The target is elongation factor P from Acidobacteriota: MSCRPASFLYNDAHGFHFMDEKSYDQATFSEDAVDADRGYLKEGGSLQVLKYNGNPVSLQLPQYVELAVVSADLGLRGDTAAGVATKQATLETGLSVRVPLFIKEGELVRVNTQTGEVAGRA

The starting nanobody, numbered sequentially like the target, is: QVQLQESGGGLVQAGGSLRLSCAASGSTVSTNYVTWYRQAPGKQREWVATMKIDGSTDYASSVEGRFTLSRDNAKNTVYLQMNSLKPEDTAVYYCNLMTERADYWGQGTQVTVSS

In silico complex, binder last:
Amino acid sequence: MSCRPASFLYNDAHGFHFMDEKSYDQATFSEDAVDADRGYLKEGGSLQVLKYNGNPVSLQLPQYVELAVVSADLGLRGDTAAGVATKQATLETGLSVRVPLFIKEGELVRVNTQTGEVAGRA
Amino acid sequence: QVQLQESGGGLVQAGGSLRLSCAASGSTVSTNYVTWYRQAPGKQREWVATMKIDGSTDYASSVEGRFTLSRDNAKNTVYLQMNSLKPEDTAVYYCNLMTERADYWGQGTQVTVSS
Repeated sequence: MSCRPASFLYNDAHGFHFMDEKSYDQATFSEDAVDADRGYLKEGGSLQVLKYNGNPVSLQLPQYVELAVVSADLGLRGDTAAGVATKQATLETGLSVRVPLFIKEGELVRVNTQTGEVAGRA
Repeated sequence: QVQLQESGGGLVQAGGSLRLSCAASGSTVSTNYVTWYRQAPGKQREWVATMKIDGSTDYASSVEGRFTLSRDNAKNTVYLQMNSLKPEDTAVYYCNLMTERADYWGQGTQVTVSS
């Protein structure tokens, strides 16, 4: 088993396409192979591709990724009166997360890829 | 209004320890995100660690296992315990309080780790 640094390029009808950062060889993963990781794949984002006998077998996400907010719900203070002032937001990858109320569209947030939770502004 | 004061920085030998404090006034640490950043000369500011509202913590990989966040709500203060310090930990450390309204920053505290 070996890990190779790679970048996510794009997805299309044929799958999710990655490029080895050193050799520039490309690998394609099926939609099923990236399903759980899909929300963390930003175009140009770095990760590791795990290989077995030279063949790509899985992805290994970095622990944190930085993703932009593309839409956010209107946050009402009464919704979180129990002491947590957050709102739902959709990130550039389609991932849905909770963010602090003043976070606006276009801002970058740091997301823990293990928990799916926001770790703060990037 | 909202103010943050960092303290606890200084000169320490490699392998040593320091405890940084971020004391807040005008807002509360227990209802907001508190994040430590650091900036070494000639480098971009980098994220170090975050204390979330529920008290859970996140750490940059370069410090995980060596640095520990804690919070004293009665003193309205977040602490960064820094153990096993390395020369590459040398930087100005900044505390950030992210509230529902805005971010607030302290002026920073210098940490210098000699080899």

Every structure and outcome here comes from a computer prediction, and none has been measured.

## Position 31

Does swapping T to Q at binder position 31 weaken or strengthen binding? Neither; predicted binding is about steady. The nanobody cannot be placed reliably on the target with either residue in this CDR1 position, so there are no contacts to compare. The starting sequence remains our working design.

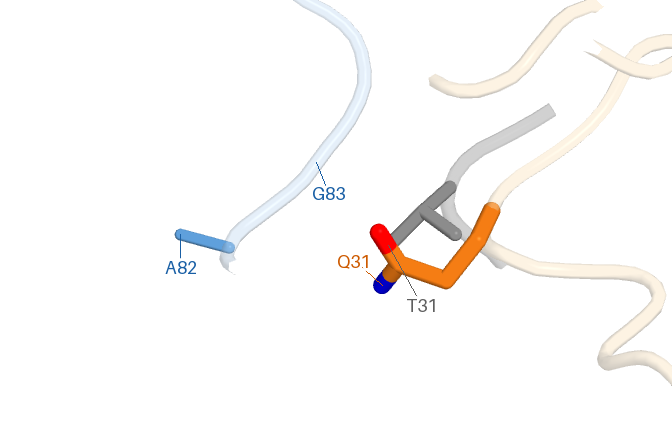
T to Q at position 31, with the old side chain gray, the new one orange, and target A82 and G83 blue. Each close-up shows one of several predicted models, with close polar atoms joined by dashes; some don't hold up in repeat predictions, and the text doesn't count them.

## Positions 59 and 98

Do Y to V at position 59 and M to W at position 98 favour or disfavour binding? They are predicted to favour it, and both enter the working design.

The binder now has a credible placement. In CDR2, V59 makes a backbone hydrogen bond to target Y64. In CDR3, W98 lies against target P100, F102, I103, V118, G120 and R121. A broad indole ring plausibly suits this largely nonpolar patch, but the swaps arrive together, so neither can claim the credit.

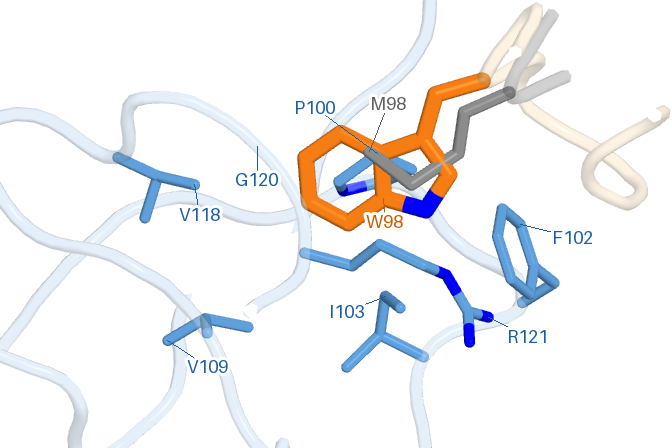
M to W at position 98, with target P100, F102, I103, V118, G120 and R121.

## Positions 98, 101 and 103

How does a design with W to Y at position 98, R to I at position 101 and D to Y at position 103 compare with the working design? It probably underperforms by a wide margin.

Before these swaps, W98 covers the nonpolar patch, R101 grazes target F102, and D103 forms a salt bridge with target R121. Afterwards, no dependable placement emerges. The smaller ring and the missing charge pair are both reasonable suspects.

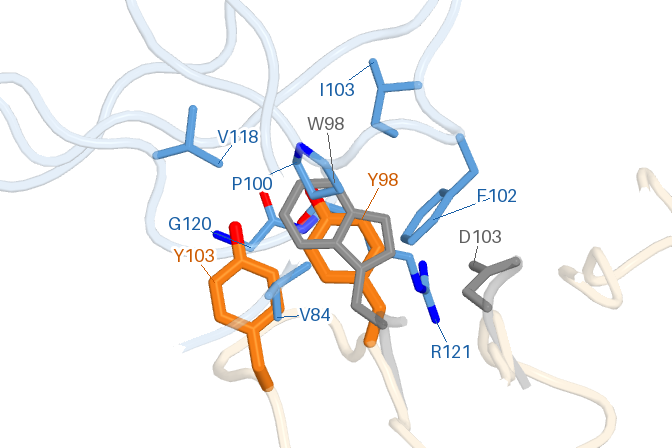
W to Y at position 98 and D to Y at position 103, with target P100, F102, I103 and R121.

## Positions 50 and 53

Gain, loss or no change from T to Y at position 50 with I to V at position 53? A large predicted loss.

In the working design's CDR2, T50 rests on target A119 and hydrogen bonds to its backbone, while I53 meets target V84. With the swaps, the binder's position becomes uncertain. Tyrosine may be too bulky so near the target backbone, and valine may reach V84 less well.

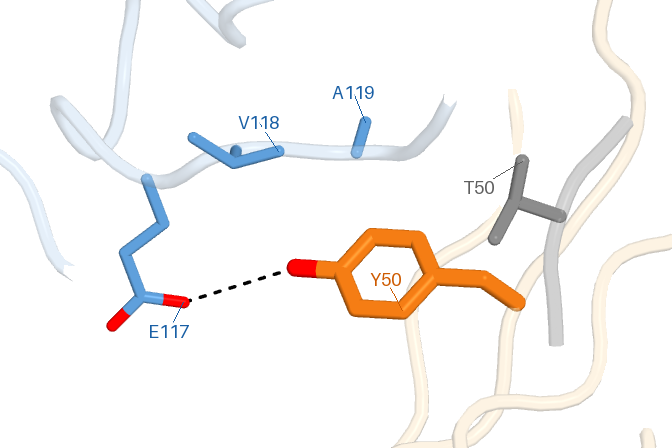
T to Y at position 50, with target E117, V118 and A119.

## Positions 98 and 103

What is your verdict on W to F at position 98 with D to G at position 103: a help, a hindrance or neither? A major hindrance to predicted binding.

The complex no longer takes a clear shape. Phenylalanine offers the nonpolar patch less surface than tryptophan, and glycine cannot pair with target R121. Both designs that shrink W98 also remove D103, so we cannot separate the two costs.

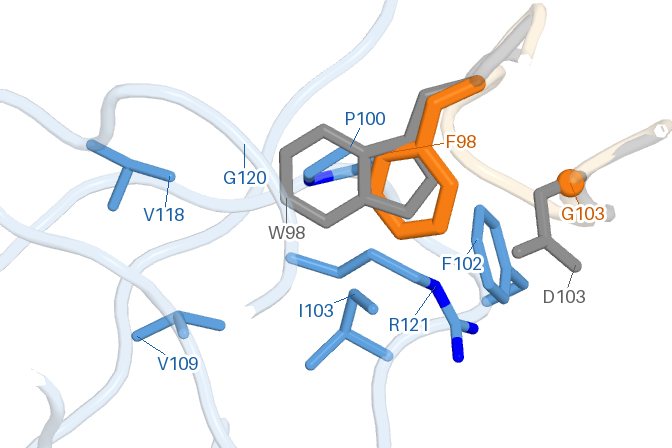
W to F at position 98 and D to G at position 103, overlaid on the earlier pose with target F102, I103, V118 and R121.

## Positions 33 and 52

Do Y to D at position 33 and K to H at position 52 weaken or strengthen binding? They weaken it, according to the prediction.

Y33 in CDR1 only brushes target V118, whereas K52 in CDR2 forms a salt bridge with target E117. The new design has no trustworthy placement. Histidine is shorter than lysine and mostly uncharged, so it probably partners E117 poorly, though exchanging a ring for an acid at 33 could also matter.

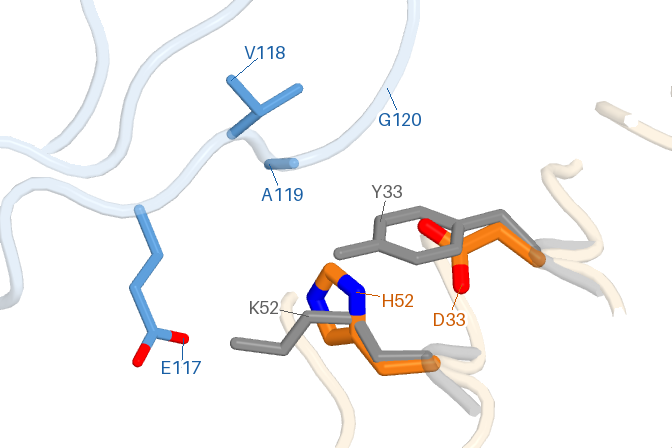
K to H at position 52 and Y to D at position 33, overlaid on the earlier pose with target E117 to G120.

## Position 31 again

Does T to R at position 31 favour or disfavour binding? It is predicted to do neither, and we keep threonine. A glancing contact with target V84 gives way to arginine lying against target G83. This loop seems to accommodate a long, charged side chain without rewarding it.

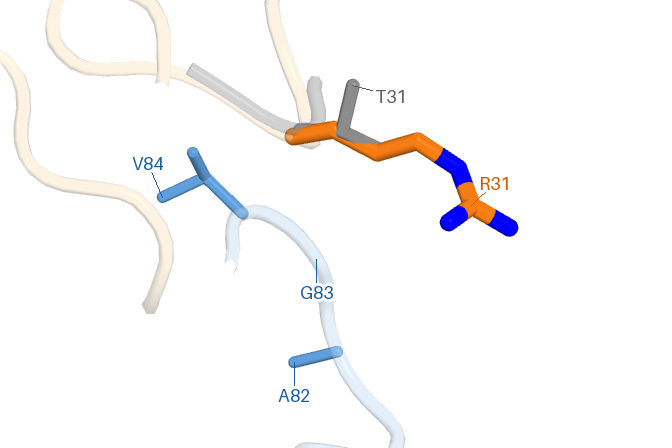
T to R at position 31, with target A82, G83 and V84.

## Positions 99, 100 and 102

How does the binder fare with T to S at position 99, E to L at position 100 and A to M at position 102? It probably falls far short of the working design.

All three original CDR3 residues sit by target F102. T99 and A102 touch it lightly, T99 also skims target P100, and E100 bonds to F102 backbone to backbone. Leucine could in principle keep that hydrogen bond, so the contacts do not explain why the design loses its defined placement.

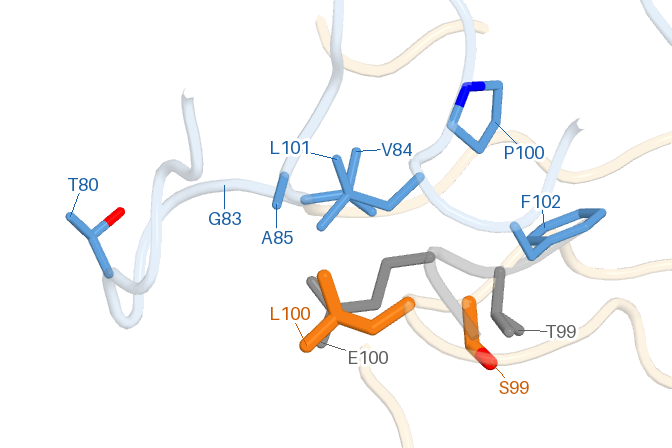
E to L at position 100 and T to S at position 99, with target V84, P100, L101 and F102.

## Position 33

Gain, loss or no change from Y to S at position 33? A large loss in predicted binding, with no reliable docking left.

Tyrosine's faint contact with target V118 hardly accounts for this. Its ring may fill space or support the neighbouring binder loops in a way serine cannot. A light contact does not make a residue dispensable.

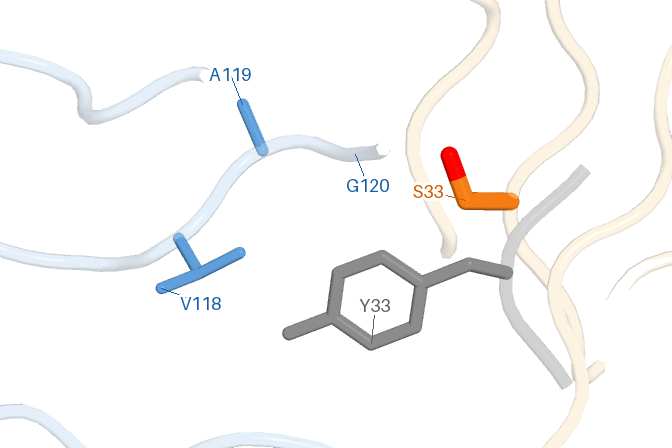
Y to S at position 33, with target V118, A119 and G120.

## Position 52

Would you call K to A at position 52 a help, a hindrance or neither? A predicted hindrance.

Alanine cannot make lysine's salt bridge to target E117, and the binder's placement becomes doubtful. This time the position changes alone, which supports the inference that a long, positive side chain is useful here.

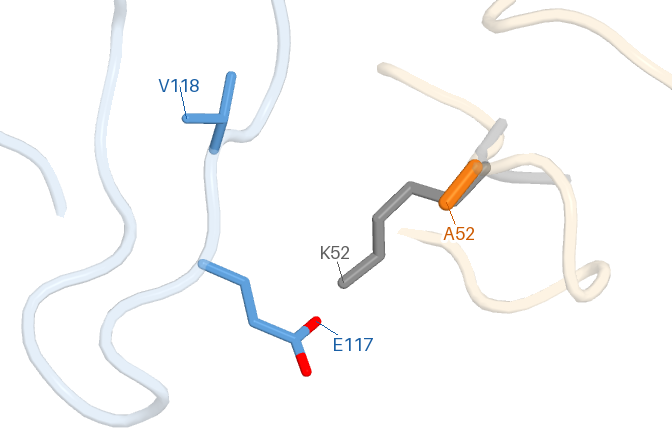
K to A at position 52, overlaid on the earlier pose with target E117 and V118.

## Position 53

Does I to Y at position 53 weaken or strengthen binding? It greatly strengthens predicted binding, and joins the working design.

Tyrosine leans on target V84 just as isoleucine does, and the new contacts appear elsewhere. Binder Y33 now hydrogen bonds to the backbone of target V118 and rests against A119, while binder E100 gains a backbone-to-backbone hydrogen bond with target L101. The larger ring may seat the whole binder more snugly, letting a CDR2 swap benefit the other two loops.

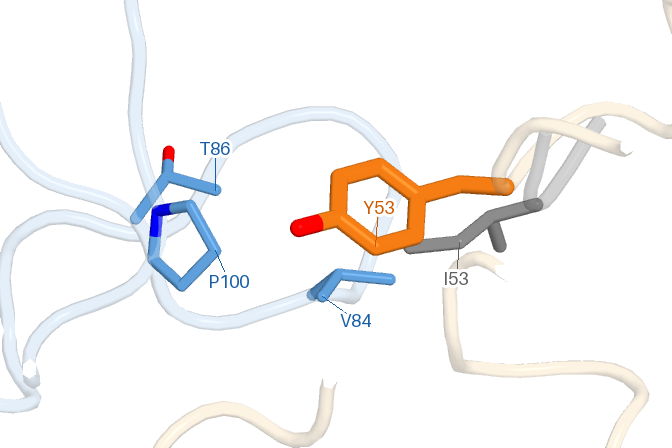
I to Y at position 53, with target V84, T86 and P100.

## Position 58

Does D to F at position 58 favour or disfavour binding? In the prediction it does neither, so the working design stands.

This CDR2 aspartate hydrogen bonds to target Y64 and N112 and sits against Y64 and A119. Phenylalanine gives up the bonds and contacts target Y64, E117 and A119, and the binder shifts. Its Y33 reaches target P100 and G120, and its S61 bonds to target Q63. Meanwhile W98 leaves target P100 and V118, and E100 loses its bond to target L101. The gains and losses appear to cancel.

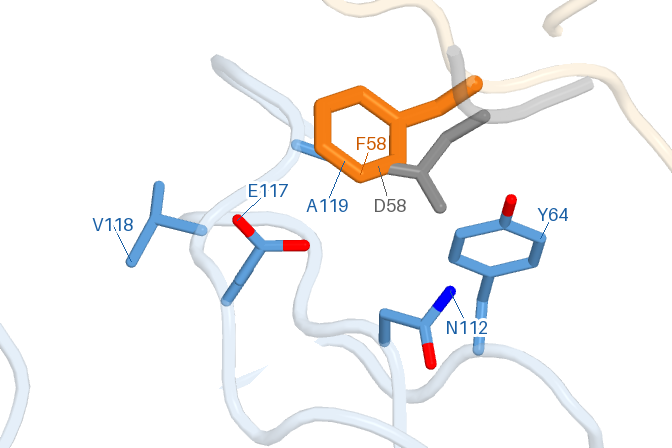
D to F at position 58, with target Y64, N112, E117 and A119.

## Positions 50 and 53 again

How do T to L at position 50 and Y to W at position 53 measure up against the working design? The pair probably performs far worse.

No convincing complex is found. Leucine lacks the hydroxyl that threonine can offer the backbone of target A119, and tryptophan may fit less well than tyrosine beside target V84. Both designs that enlarge position 50 fare badly, but both also alter 53, so the blame stays unassigned.

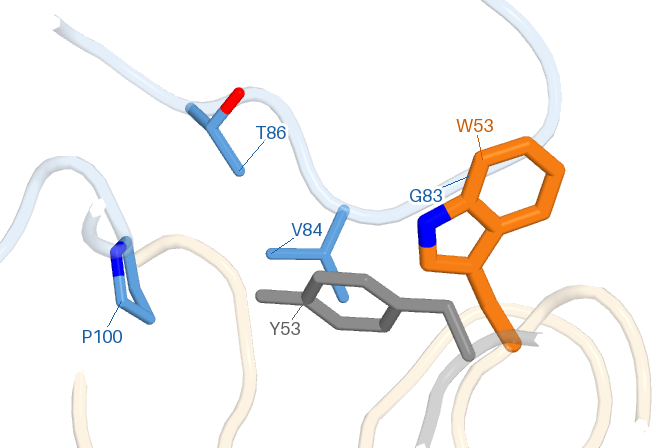
Y to W at position 53, with target G83, V84, T86 and P100.

## Positions 31 and 99

Gain, loss or no change from T to K at position 31 with T to S at position 99? Essentially no predicted change, and the working design stays.

Lysine retains a slight touch on target V84 and adds one on A82. Serine, like threonine, skims target P100 and F102. Elsewhere, binder Y53 picks up target T80 and binder E100 picks up target V84, to no evident benefit. Both swapped side chains seem peripheral.

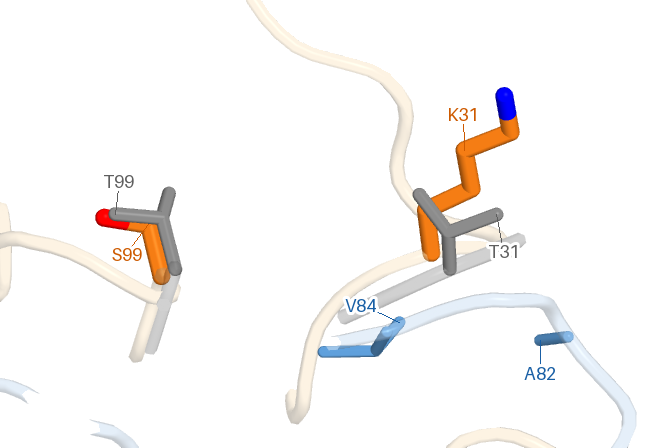
T to S at position 99 and T to K at position 31, with target A82 and V84.

## Positions 31, 58 and 99

What is your verdict on combining T to K at position 31, D to F at position 58 and T to S at position 99: a help, a hindrance or neither? A predicted help, and all three enter the working design.

F58 again trades hydrogen bonds for ring contacts, now with target N112 as well as Y64, E117 and A119. K31 stays at the fringe by target G83 and V84, as does S99 by target F102. Binder Y33, W98 and E100 show the same gains and losses as with F58 alone, and framework Y37 adds a hydrogen bond to the backbone of target A122.

That bond and the N112 contact may tip the balance. Swaps that look neutral in separate designs can evidently help together.

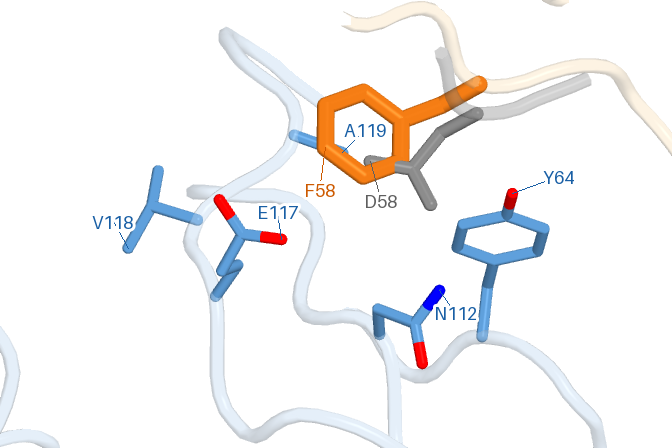
D to F at position 58, with target Y64, N112, E117, V118 and A119.

## Positions 99, 100 and 103

Do S to D at position 99, E to S at position 100 and D to E at position 103 weaken or strengthen binding? They sharply weaken predicted binding.

In the working design, S99 grazes target F102, E100 lies against it, and D103 forms a close salt bridge with target R121. The swaps leave the binder without a settled position. Glutamate keeps the charge at 103, but its extra length may spoil the geometry, or the changes beside F102 may be responsible.

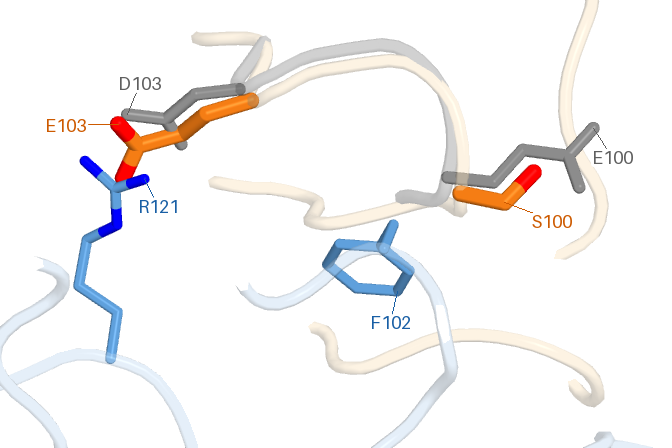
D to E at position 103 and E to S at position 100, overlaid on the earlier pose with target F102 and R121.

## Positions 30 and 100

Do S to F at position 30 and E to G at position 100 favour or disfavour binding? They are predicted to disfavour it heavily.

S30 in CDR1 only just reaches target A82, while E100 presses on target F102. After the swaps, the placement is unresolved. Glycine removes a side chain and may loosen CDR3, and phenylalanine could crowd the target loop.

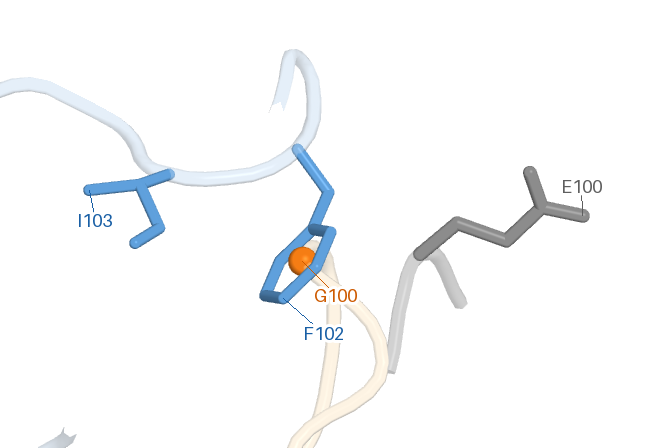
E to G at position 100, overlaid on the earlier pose with target F102 and I103.

## What the target wants

The best design overall carries K31, Y53, F58, V59, W98 and S99. It is predicted to bind far better than the start, with moderate confidence in its interface.

Its sequence is: QVQLQESGGGLVQAGGSLRLSCAASGSTVSKNYVTWYRQAPGKQREWVATMKYDGSTFVASSVEGRFTLSRDNAKNTVYLQMNSLKPEDTAVYYCNLWSERADYWGQGTQVTVSS

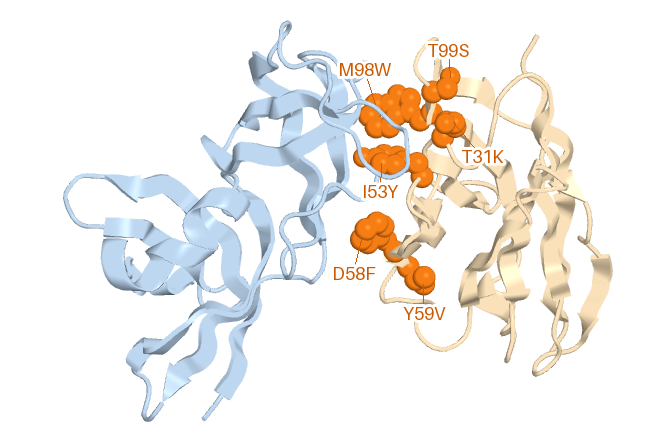
The whole final complex, with the target pale blue, the binder pale orange, and side chains that differ from the start as orange spheres.

The predictions favour aromatic rings over the target's nonpolar surfaces. Single swaps support Y53, beside target A81, V84 and P100, and Y33, over target P100 and V118 to G120. W98, against target F102, I103 and V109, and F58, beside target Y64, have support only in combinations. Framework W47 adds another ring against target Y64 and R110.

Around these rings, the predictions favour a positive K52 facing target E117 and, less certainly, a short acidic D103 facing target R121 and a small hydroxyl-bearing T50 at the backbone of target A119. Binder Y37, V59 and S61 supply further hydrogen bonds, and position 31 tolerates several long polar side chains.

They argue against shrinking Y33 or removing the charge at 52. Designs that shrink W98, enlarge T50, or replace E100 or D103 also fare much worse, though always with other swaps present.